Side-chain changes in an antibody against a NolW-like domain-containing protein

The target is a NolW-like domain-containing protein from Nitrobacteraceae, and the sequence used here may be a single domain of it.

Target sequence: MADSNASQQFIVQGDPVQSGQLSEHLQREPGVKRVAQVAPDVVILSMTQTQADRLKSTFATLVVEPDSALKPFDAD

The binder is an antibody Fv made of heavy chain (HC) and light chain (LC) variable domains.

Starting design: VH: QVQLVQSGAEVKKPGASVKVSCKAFGYTFTDYIIHWVRQAPGQGLEWVGWILPEAGITRYAQKFQGRVTMTRDTSISTAYMELSRLRSDDTAVYYCARLEYLDLIFALDYWGQGTMVTVSS VL: DIQMTQSPSSVSASVGDRVTIACQASQSISIYLNWYQQRPGKAPQLLIYKASTLYSGVPSRFSGSGSGTDFTLTINSLQPEDFATYYCQQSYSQLYTFGGGTKLEIK

Modelled complex:
């Protein structure tokens, strides 16, 4: 079973990334790390699944995807 | 001085794989994203994908999905691009380039010298 | 995907001329358009980022303008070393795309 409390990498896209609303929200999320910013509205965050779920419920316009969603190579 | 140094030219047969390396100098490798861009002879620039060395996260252009794999070895500040099931229209110069995002530039500020990959039957 | 269209595909000009190159995006990319110069046999080099900001060390005869979908690179007082191919590129999306390039030839 996956450990939903462990930090993992998420790709987060949407206007709140660029507007500063995401940064303000993250001040209230201890342990979230900004790993990189790939585009003006795309950031990579290290956070728990629970934190990711709160982010999705807080900002309906954000797309939040775990990194593992794009790893078909593990089927080898 | 920031520099990206790529591996040497390769000649491959159709169906083979090639792995190109890109070694970074003069900056903290894990702080910047590496993009791969190719250019067929006499043609324009074509984006292949990017890798974030810090986390190993990748994104690929749809055209290359399933044939390209980007990896890195942070202990030697080196990024890799492997392209499999090569065909003649994969003949191109392959470039690595650094994305500057820390100052929010969002542009490829330093490029490797390019690696010529020739696929001939 | 965001399509980038450059025009013209090639242009002939003389030293001292003013040259203008256009780039059009298939959707708004705000100001996130970059220009690169590629001399024959060399890797591309960054000229302009965020539509109009000159990269460090780039001569002031280069300028960029535009926002949204329509962008322009201008070279004032063309020099012999400006013989090259120029590419626009959008960085609005994490899935980058380049224009087809404009080859600048000296008459």
């Amino acid at each position: 079973m996956a450990d939903s409390n462990a930090s993992q990498q998420f790709i987060v896209q949407g206007d709140p990334v660029q507007s500063g609303q995401l940064s303000e929200h993250l001040q209230r999320e201890p342990g979230v790390k900004r790993v990189a910013q790939v585009a003006p509205d795309v950031v990579i965050l290290s956070m728990t699944q629970t934190q990711a779920d709160r982010l999705k419920s807080t900002f309906a316009t954000l797309v939040v995807e775990p990194d593992s969603a794009l790893k078909p190579f593990d089927a080898d | 001085q920031v520099q990206l140094v790529q591996s040497g030219a390769e000649v491959k047969k159709p169906g083979a794989s090639v792995k190109v390396s890109c070694k970074a100098f003069g900056y903290t490798f894990t702080d910047y994203i590496i993009h791969w861009v190719r250019q067929a002879p006499g043609q324009g620039l074509e984006w292949v994908g990017w890798i974030l060395p810090e986390a190993g996260i990748t994104r690929y252009a749809q055209k290359f999905q399933g044939r390209v794999t980007m990896t890195r070895d942070t202990s030697i500040s080196t990024a890799y691009m492997e392209l499999s099931r090569l065909r003649s229209d994969d003949t191109a110069v392959y470039y690595c380039a650094r994305l500057e995002y820390l100052d929010l530039i969002f542009a490829l500020d330093y490029w490797g010298q390019g690696t010529m990959v020739t696929v001939s039957s | 995907d965001i399509q980038m269209t450059q025009s013209p595909s090639s242009v002939s000009a003389s030293v001292g001329d003013r040259v203008t190159i256009a780039c059009q995006a298939s959707q708004s990319i705000s100001i996130y358009l970059n220009w690169y110069q590629q001399r024959p046999g060399k890797a591309p080099q960054l000229l302009i980022y965020k539509a109009s900001t000159l990269y460090s060390g780039v001569p002031s005869r280069f300028s960029g303008s535009g926002s949204g979908t329509d962008f322009t690179l201008t070279i004032n007082s063309l020099q012999p070393e400006d013989f090259a191919t120029y590419y626009c590129q959008q960085s609005y999306s994490q899935l980058y795309t380049f224009g087809g390039g404009t080859k600048l030839e000296i008459k």

The site consists mostly of target strands, including Q9, I11, V35 to A39, V42 and I44, along with the loop residues P40 and D41 and helical residues such as Q18 and D67. Antibody residues always carry an HC or LC label, and numbering runs sequentially along each chain instead of following an antibody scheme.

Every structure and every effect on binding described here comes from computer prediction, and none has been measured. Each step alters the best design so far, called the incumbent, and is compared with it.

Step 1. LC S91G, in CDR-L3, leaves predicted binding about the same. The serine only grazes target A39 and P40, and glycine keeps a faint contact with P40, which suggests that the serine side chain contributes little. The starting design remains the incumbent.

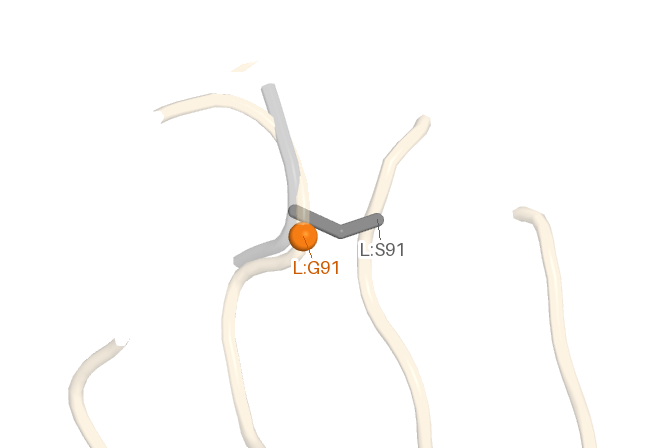
LC S91G is shown with no target residue near enough to draw; close-ups use gray for the old side chain, orange for the new and blue for the target. Throughout, dashed lines are the polar contacts of just the one model drawn; the discussion ignores those that don't recur across predictions.

Step 2. LC Y32L, in CDR-L1, is predicted to impair binding severely and is dropped. The tyrosine rests against target P40, whereas the leucine variant cannot be placed reliably on the target. Aromatic rings often stack well on proline, and a shorter, branched side chain probably cannot supply that flat face.

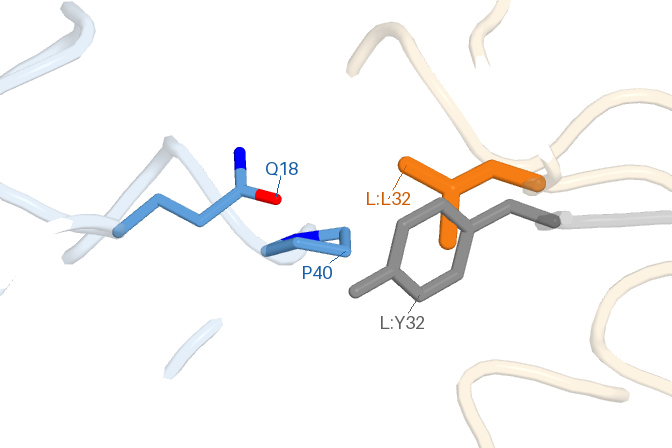
LC Y32L is shown with target Q18 and P40.

Step 3. With HC W50I, in CDR-H2, the design scores far below the incumbent. Tryptophan covers target V38 and I44, a hydrophobic patch on the strands. The variant yields no trustworthy model of the complex, but a likely explanation is that isoleucine, though hydrophobic, is too small to span the patch.

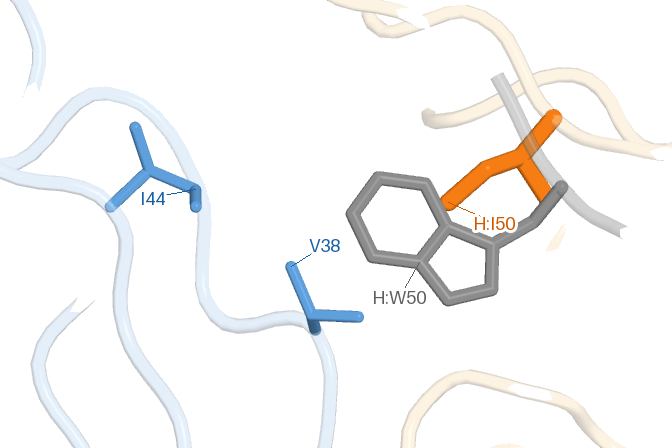
HC W50I is shown with target V38 and I44.

Step 4. HC Y101L and LC S91I together are expected to reduce affinity greatly. In the incumbent, HC Y101 of CDR-H3 lies against target A36 and Q37, while LC S91 sits at the edge of A39 and P40. No dependable bound arrangement emerges for the variant, so lost ring packing and crowding by isoleucine both remain possible causes.

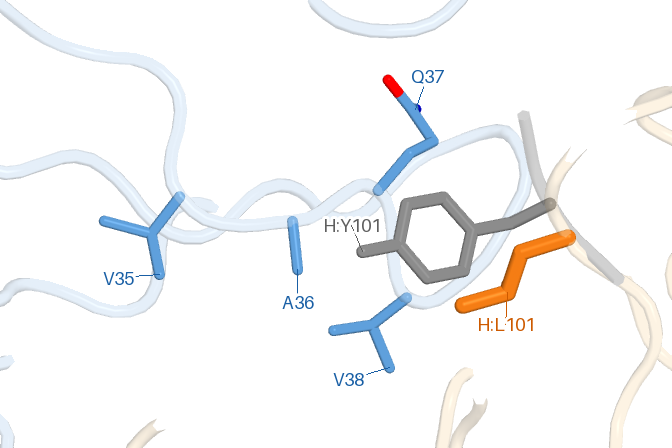
HC Y101L is shown with target V35, A36, Q37 and V38.

Step 5. The pair HC E54D and HC F106M scores below the incumbent. In CDR-H2, the glutamate only brushes target V35, whereas aspartate packs against it and hydrogen bonds to Q9. In CDR-H3, methionine keeps the phenylalanine's contacts with target Q37, V38 and A39 but loses P40, and HC L104 gains contact with Q37. Losing the ring may outweigh these gains, although the two changes are not tested separately.

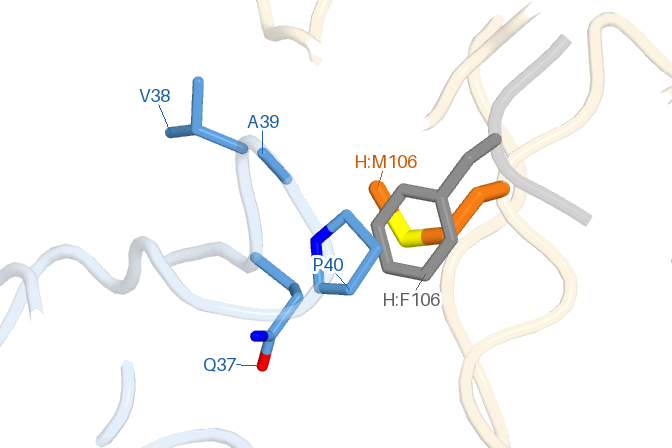
HC F106M is shown with target Q37, V38, A39 and P40.

Step 6. Combining HC A55L with LC S93V makes little difference to predicted binding. In CDR-H2, leucine packs against target Q9 and V35, where alanine hardly reaches Q9. In CDR-L3, valine skims target A39, as serine does, and also Q13. LC Y96 gains a hydrogen bond to the backbone of target V38. The added contacts bring no clear benefit, and neither change is kept.

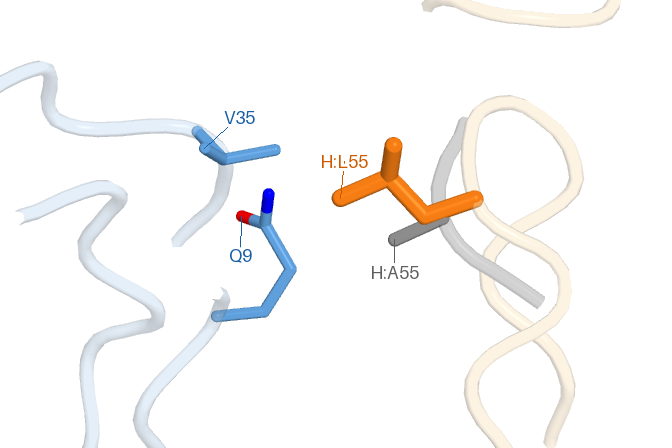
HC A55L is shown with target Q9 and V35.

Step 7. LC Y92R, in CDR-L3, is expected to enhance affinity, and this variant becomes the incumbent. Tyrosine makes only glancing contact with target A39, P40 and D41. Arginine lies against D41 and forms a salt bridge with it. The gain plausibly comes from replacing a loosely engaged ring with a long, positive side chain that complements the acidic loop residue.

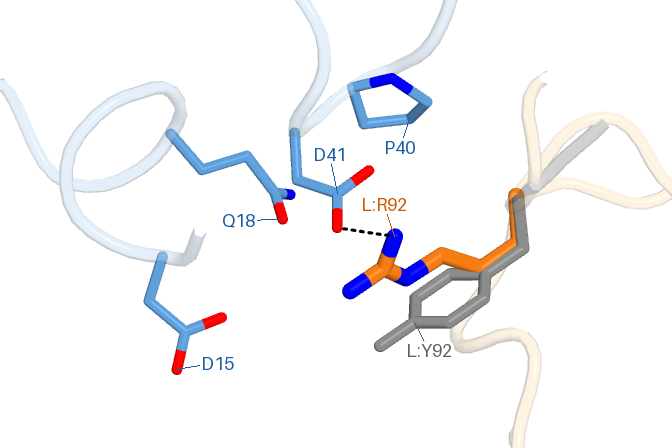
LC Y92R is shown with target D15, Q18, P40 and D41.

Step 8. HC Y101F with LC S91F scores far below the new incumbent. HC F101 retains the tyrosine's packing against target A36 and Q37, and LC F91 presses on P40, which serine only grazes. LC R92 adds a salt bridge to target D15 and LC Q94 a hydrogen bond to Q13, while HC E54 loses its packing against V35. These contacts do not explain so large a drop.

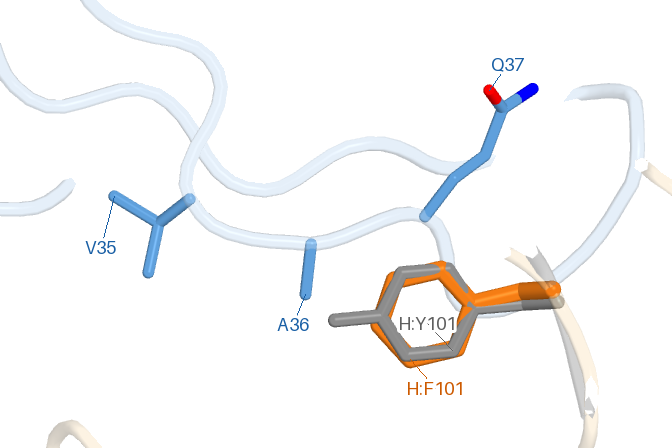
HC Y101F is shown with target V35, A36 and Q37.

Step 9. HC Y101N and LC Y96L are together predicted to improve binding, and both join LC R92 in the incumbent. Asparagine trades the tyrosine's packing against target A36 and Q37 for a hydrogen bond to the Q37 backbone, and HC L104 settles against Q37. In CDR-L3, LC Y96 lightly touches target V38, whereas leucine makes no lasting contact, and LC Q94 also loses its packing against V38. A small amide suits an exposed strand backbone, but either change could be responsible for the gain.

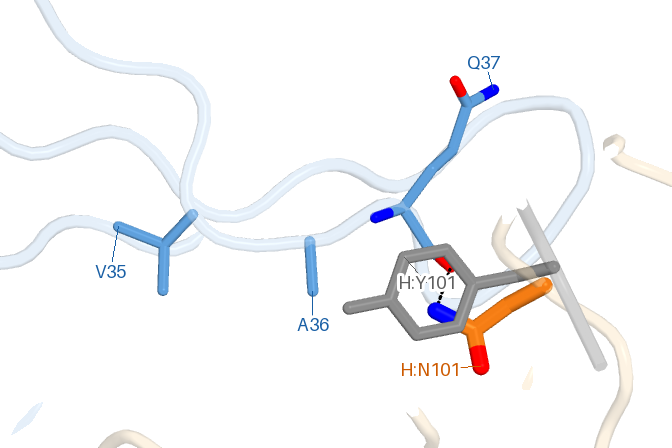
HC Y101N is shown with target V35, A36 and Q37.

Step 10. HC F106L is expected to reduce affinity and is set aside. Phenylalanine spans target Q37, V38, A39 and P40. Leucine gives up V38, and new packing of HC N101 against Q37 does not compensate. Because this change is made alone, it suggests that the breadth of the ring matters.

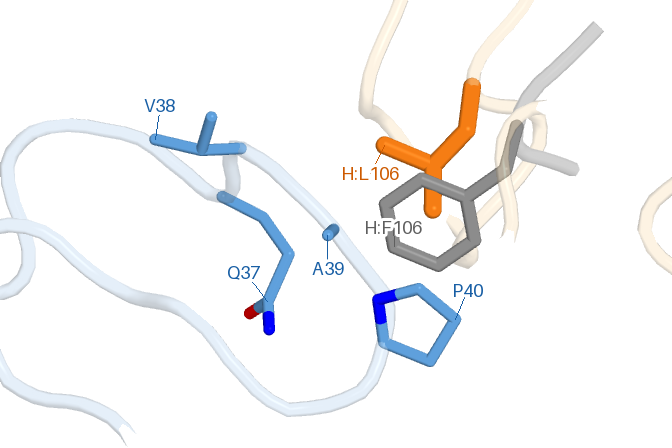
HC F106L is shown with target Q37, V38, A39 and P40.

Step 11. At the same position, HC F106V is predicted to impair binding sharply. Where the ring fits closely along the target, valine scarcely reaches Q37, V38 and A39 and misses P40, although HC L99 gains packing against V38. The penalty is larger than with leucine, consistent with a shorter side chain leaving more of this stretch uncovered.

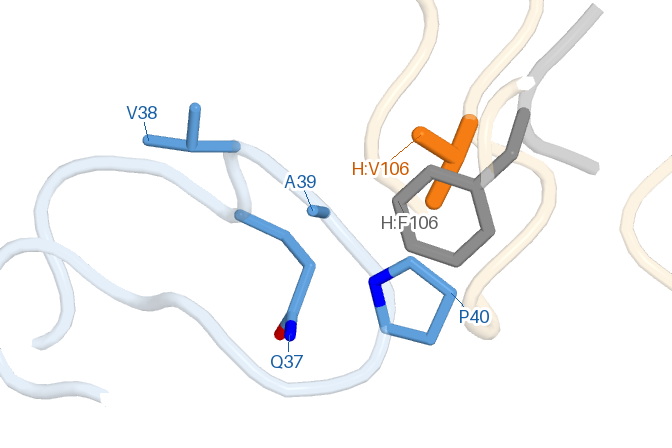
HC F106V is shown with target Q37, V38, A39 and P40.

Step 12. HC R59V, in CDR-H2, scores about level with the incumbent and is not adopted. In the starting design, the arginine packs against target I11 and L70 and forms a salt bridge with E65, but in the incumbent these contacts are marginal. That may be why valine, which has no stable contact with the target, is tolerated.

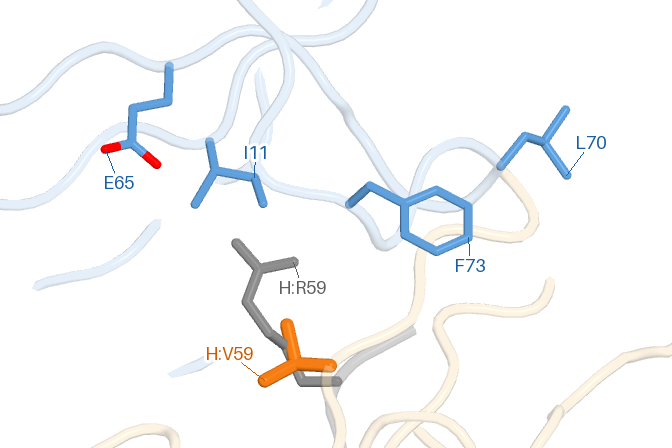
HC R59V is shown with target I11, E65, L70 and F73.

Step 13. Introducing HC R59E and HC F106E is expected to reduce affinity drastically, and the variant has no reliable binding geometry. HC E106 would put a charge where the ring meets the largely nonpolar target stretch from Q37 to P40. HC E59 might be repelled by target E65, which the arginine lightly touches. Either or both could account for the loss.

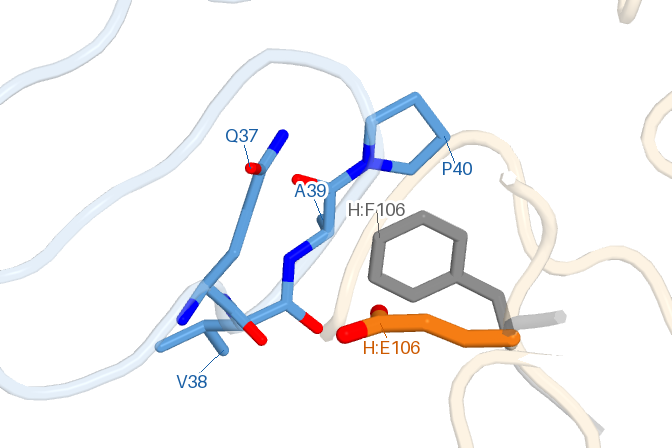
HC F106E, laid onto the earlier design's pose, is shown with target Q37, V38, A39 and P40.

Step 14. The variant carrying HC N101H and HC F106I scores far below the incumbent. Histidine packs against target A36 and Q37 but lacks the asparagine's backbone hydrogen bond. Isoleucine keeps only A39 and P40 of the ring's partners. Nearby, HC L99 gains contact with target V38 and HC L52 loses A36. Both changes remove an interaction, so the loss cannot be assigned to one.

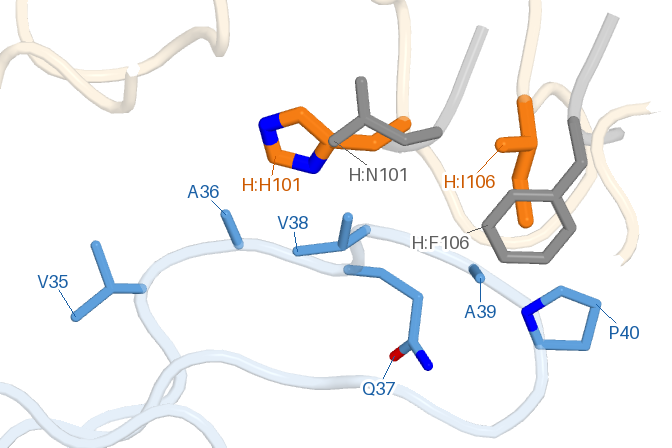
HC N101H and HC F106I are shown with target V35 to P40.

Step 15. For HC N101G with LC S93I, the prediction is strongly impaired binding, and the incumbent stands. Glycine loses the hydrogen bond and only skims target Q37, while LC I93 stays as peripheral to A39 as the serine. The missing bond and a more flexible CDR-H3 are plausible causes, though an effect of the LC change cannot be excluded.

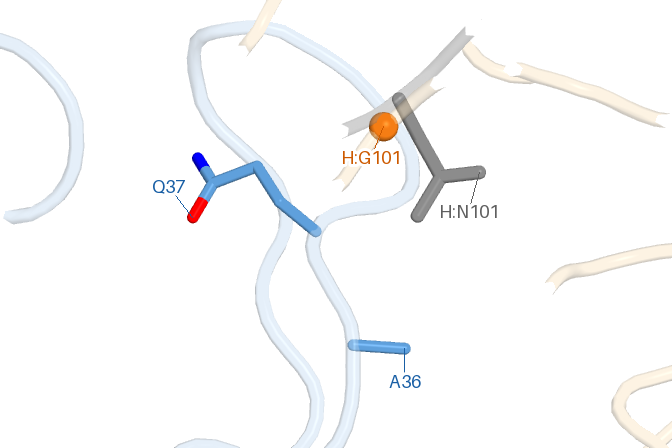
HC N101G is shown with target A36 and Q37.

The best design overall is the incumbent from step 9, which carries HC Y101N, LC Y92R and LC Y96L. It scores far above the starting design, and its interface is predicted with confidence.

Final design: VH: QVQLVQSGAEVKKPGASVKVSCKAFGYTFTDYIIHWVRQAPGQGLEWVGWILPEAGITRYAQKFQGRVTMTRDTSISTAYMELSRLRSDDTAVYYCARLENLDLIFALDYWGQGTMVTVSS VL: DIQMTQSPSSVSASVGDRVTIACQASQSISIYLNWYQQRPGKAPQLLIYKASTLYSGVPSRFSGSGSGTDFTLTINSLQPEDFATYYCQQSRSQLLTFGGGTKLEIK

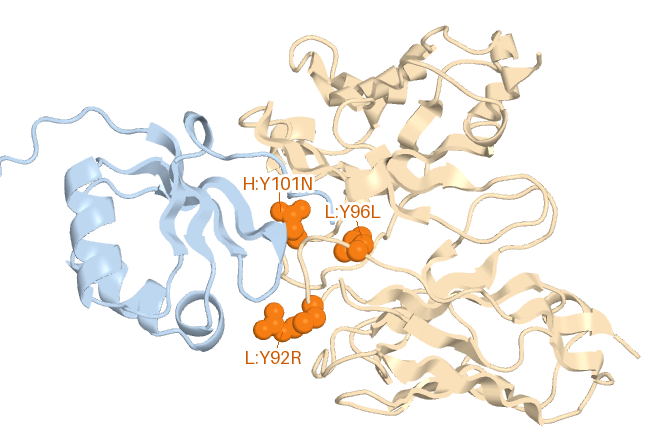
The final complex is shown with the target in pale blue, the antibody in pale orange and the side chains from HC Y101N, LC Y92R and LC Y96L as orange spheres.

The predictions favor a binder that covers the target from Q37 to P40 with aromatic side chains: HC F106 along the whole stretch, HC W50 on V38, and LC Y32 on P40, with a hydrogen bond to Q18. Hydrophobic HC I33, HC L52 and HC I57 extend the modelled contact over target V38, A36, I44 and I11, although no step tests them. Around this core, the predictions prefer a positive side chain at LC 92 for target D41. They also favor asparagine at HC 101 for the Q37 backbone, a preference seen only alongside LC L96.

The changes to avoid, on these predictions, are smaller aliphatic replacements for the three aromatic residues, and probably a charge at HC 106. Bulky residues at LC 91 and replacements for HC N101 also look unfavorable, though both are tested only in pairs. Peripheral positions such as HC 55 and HC 59 tolerate some change, but extra contacts alone do not ensure better predicted binding.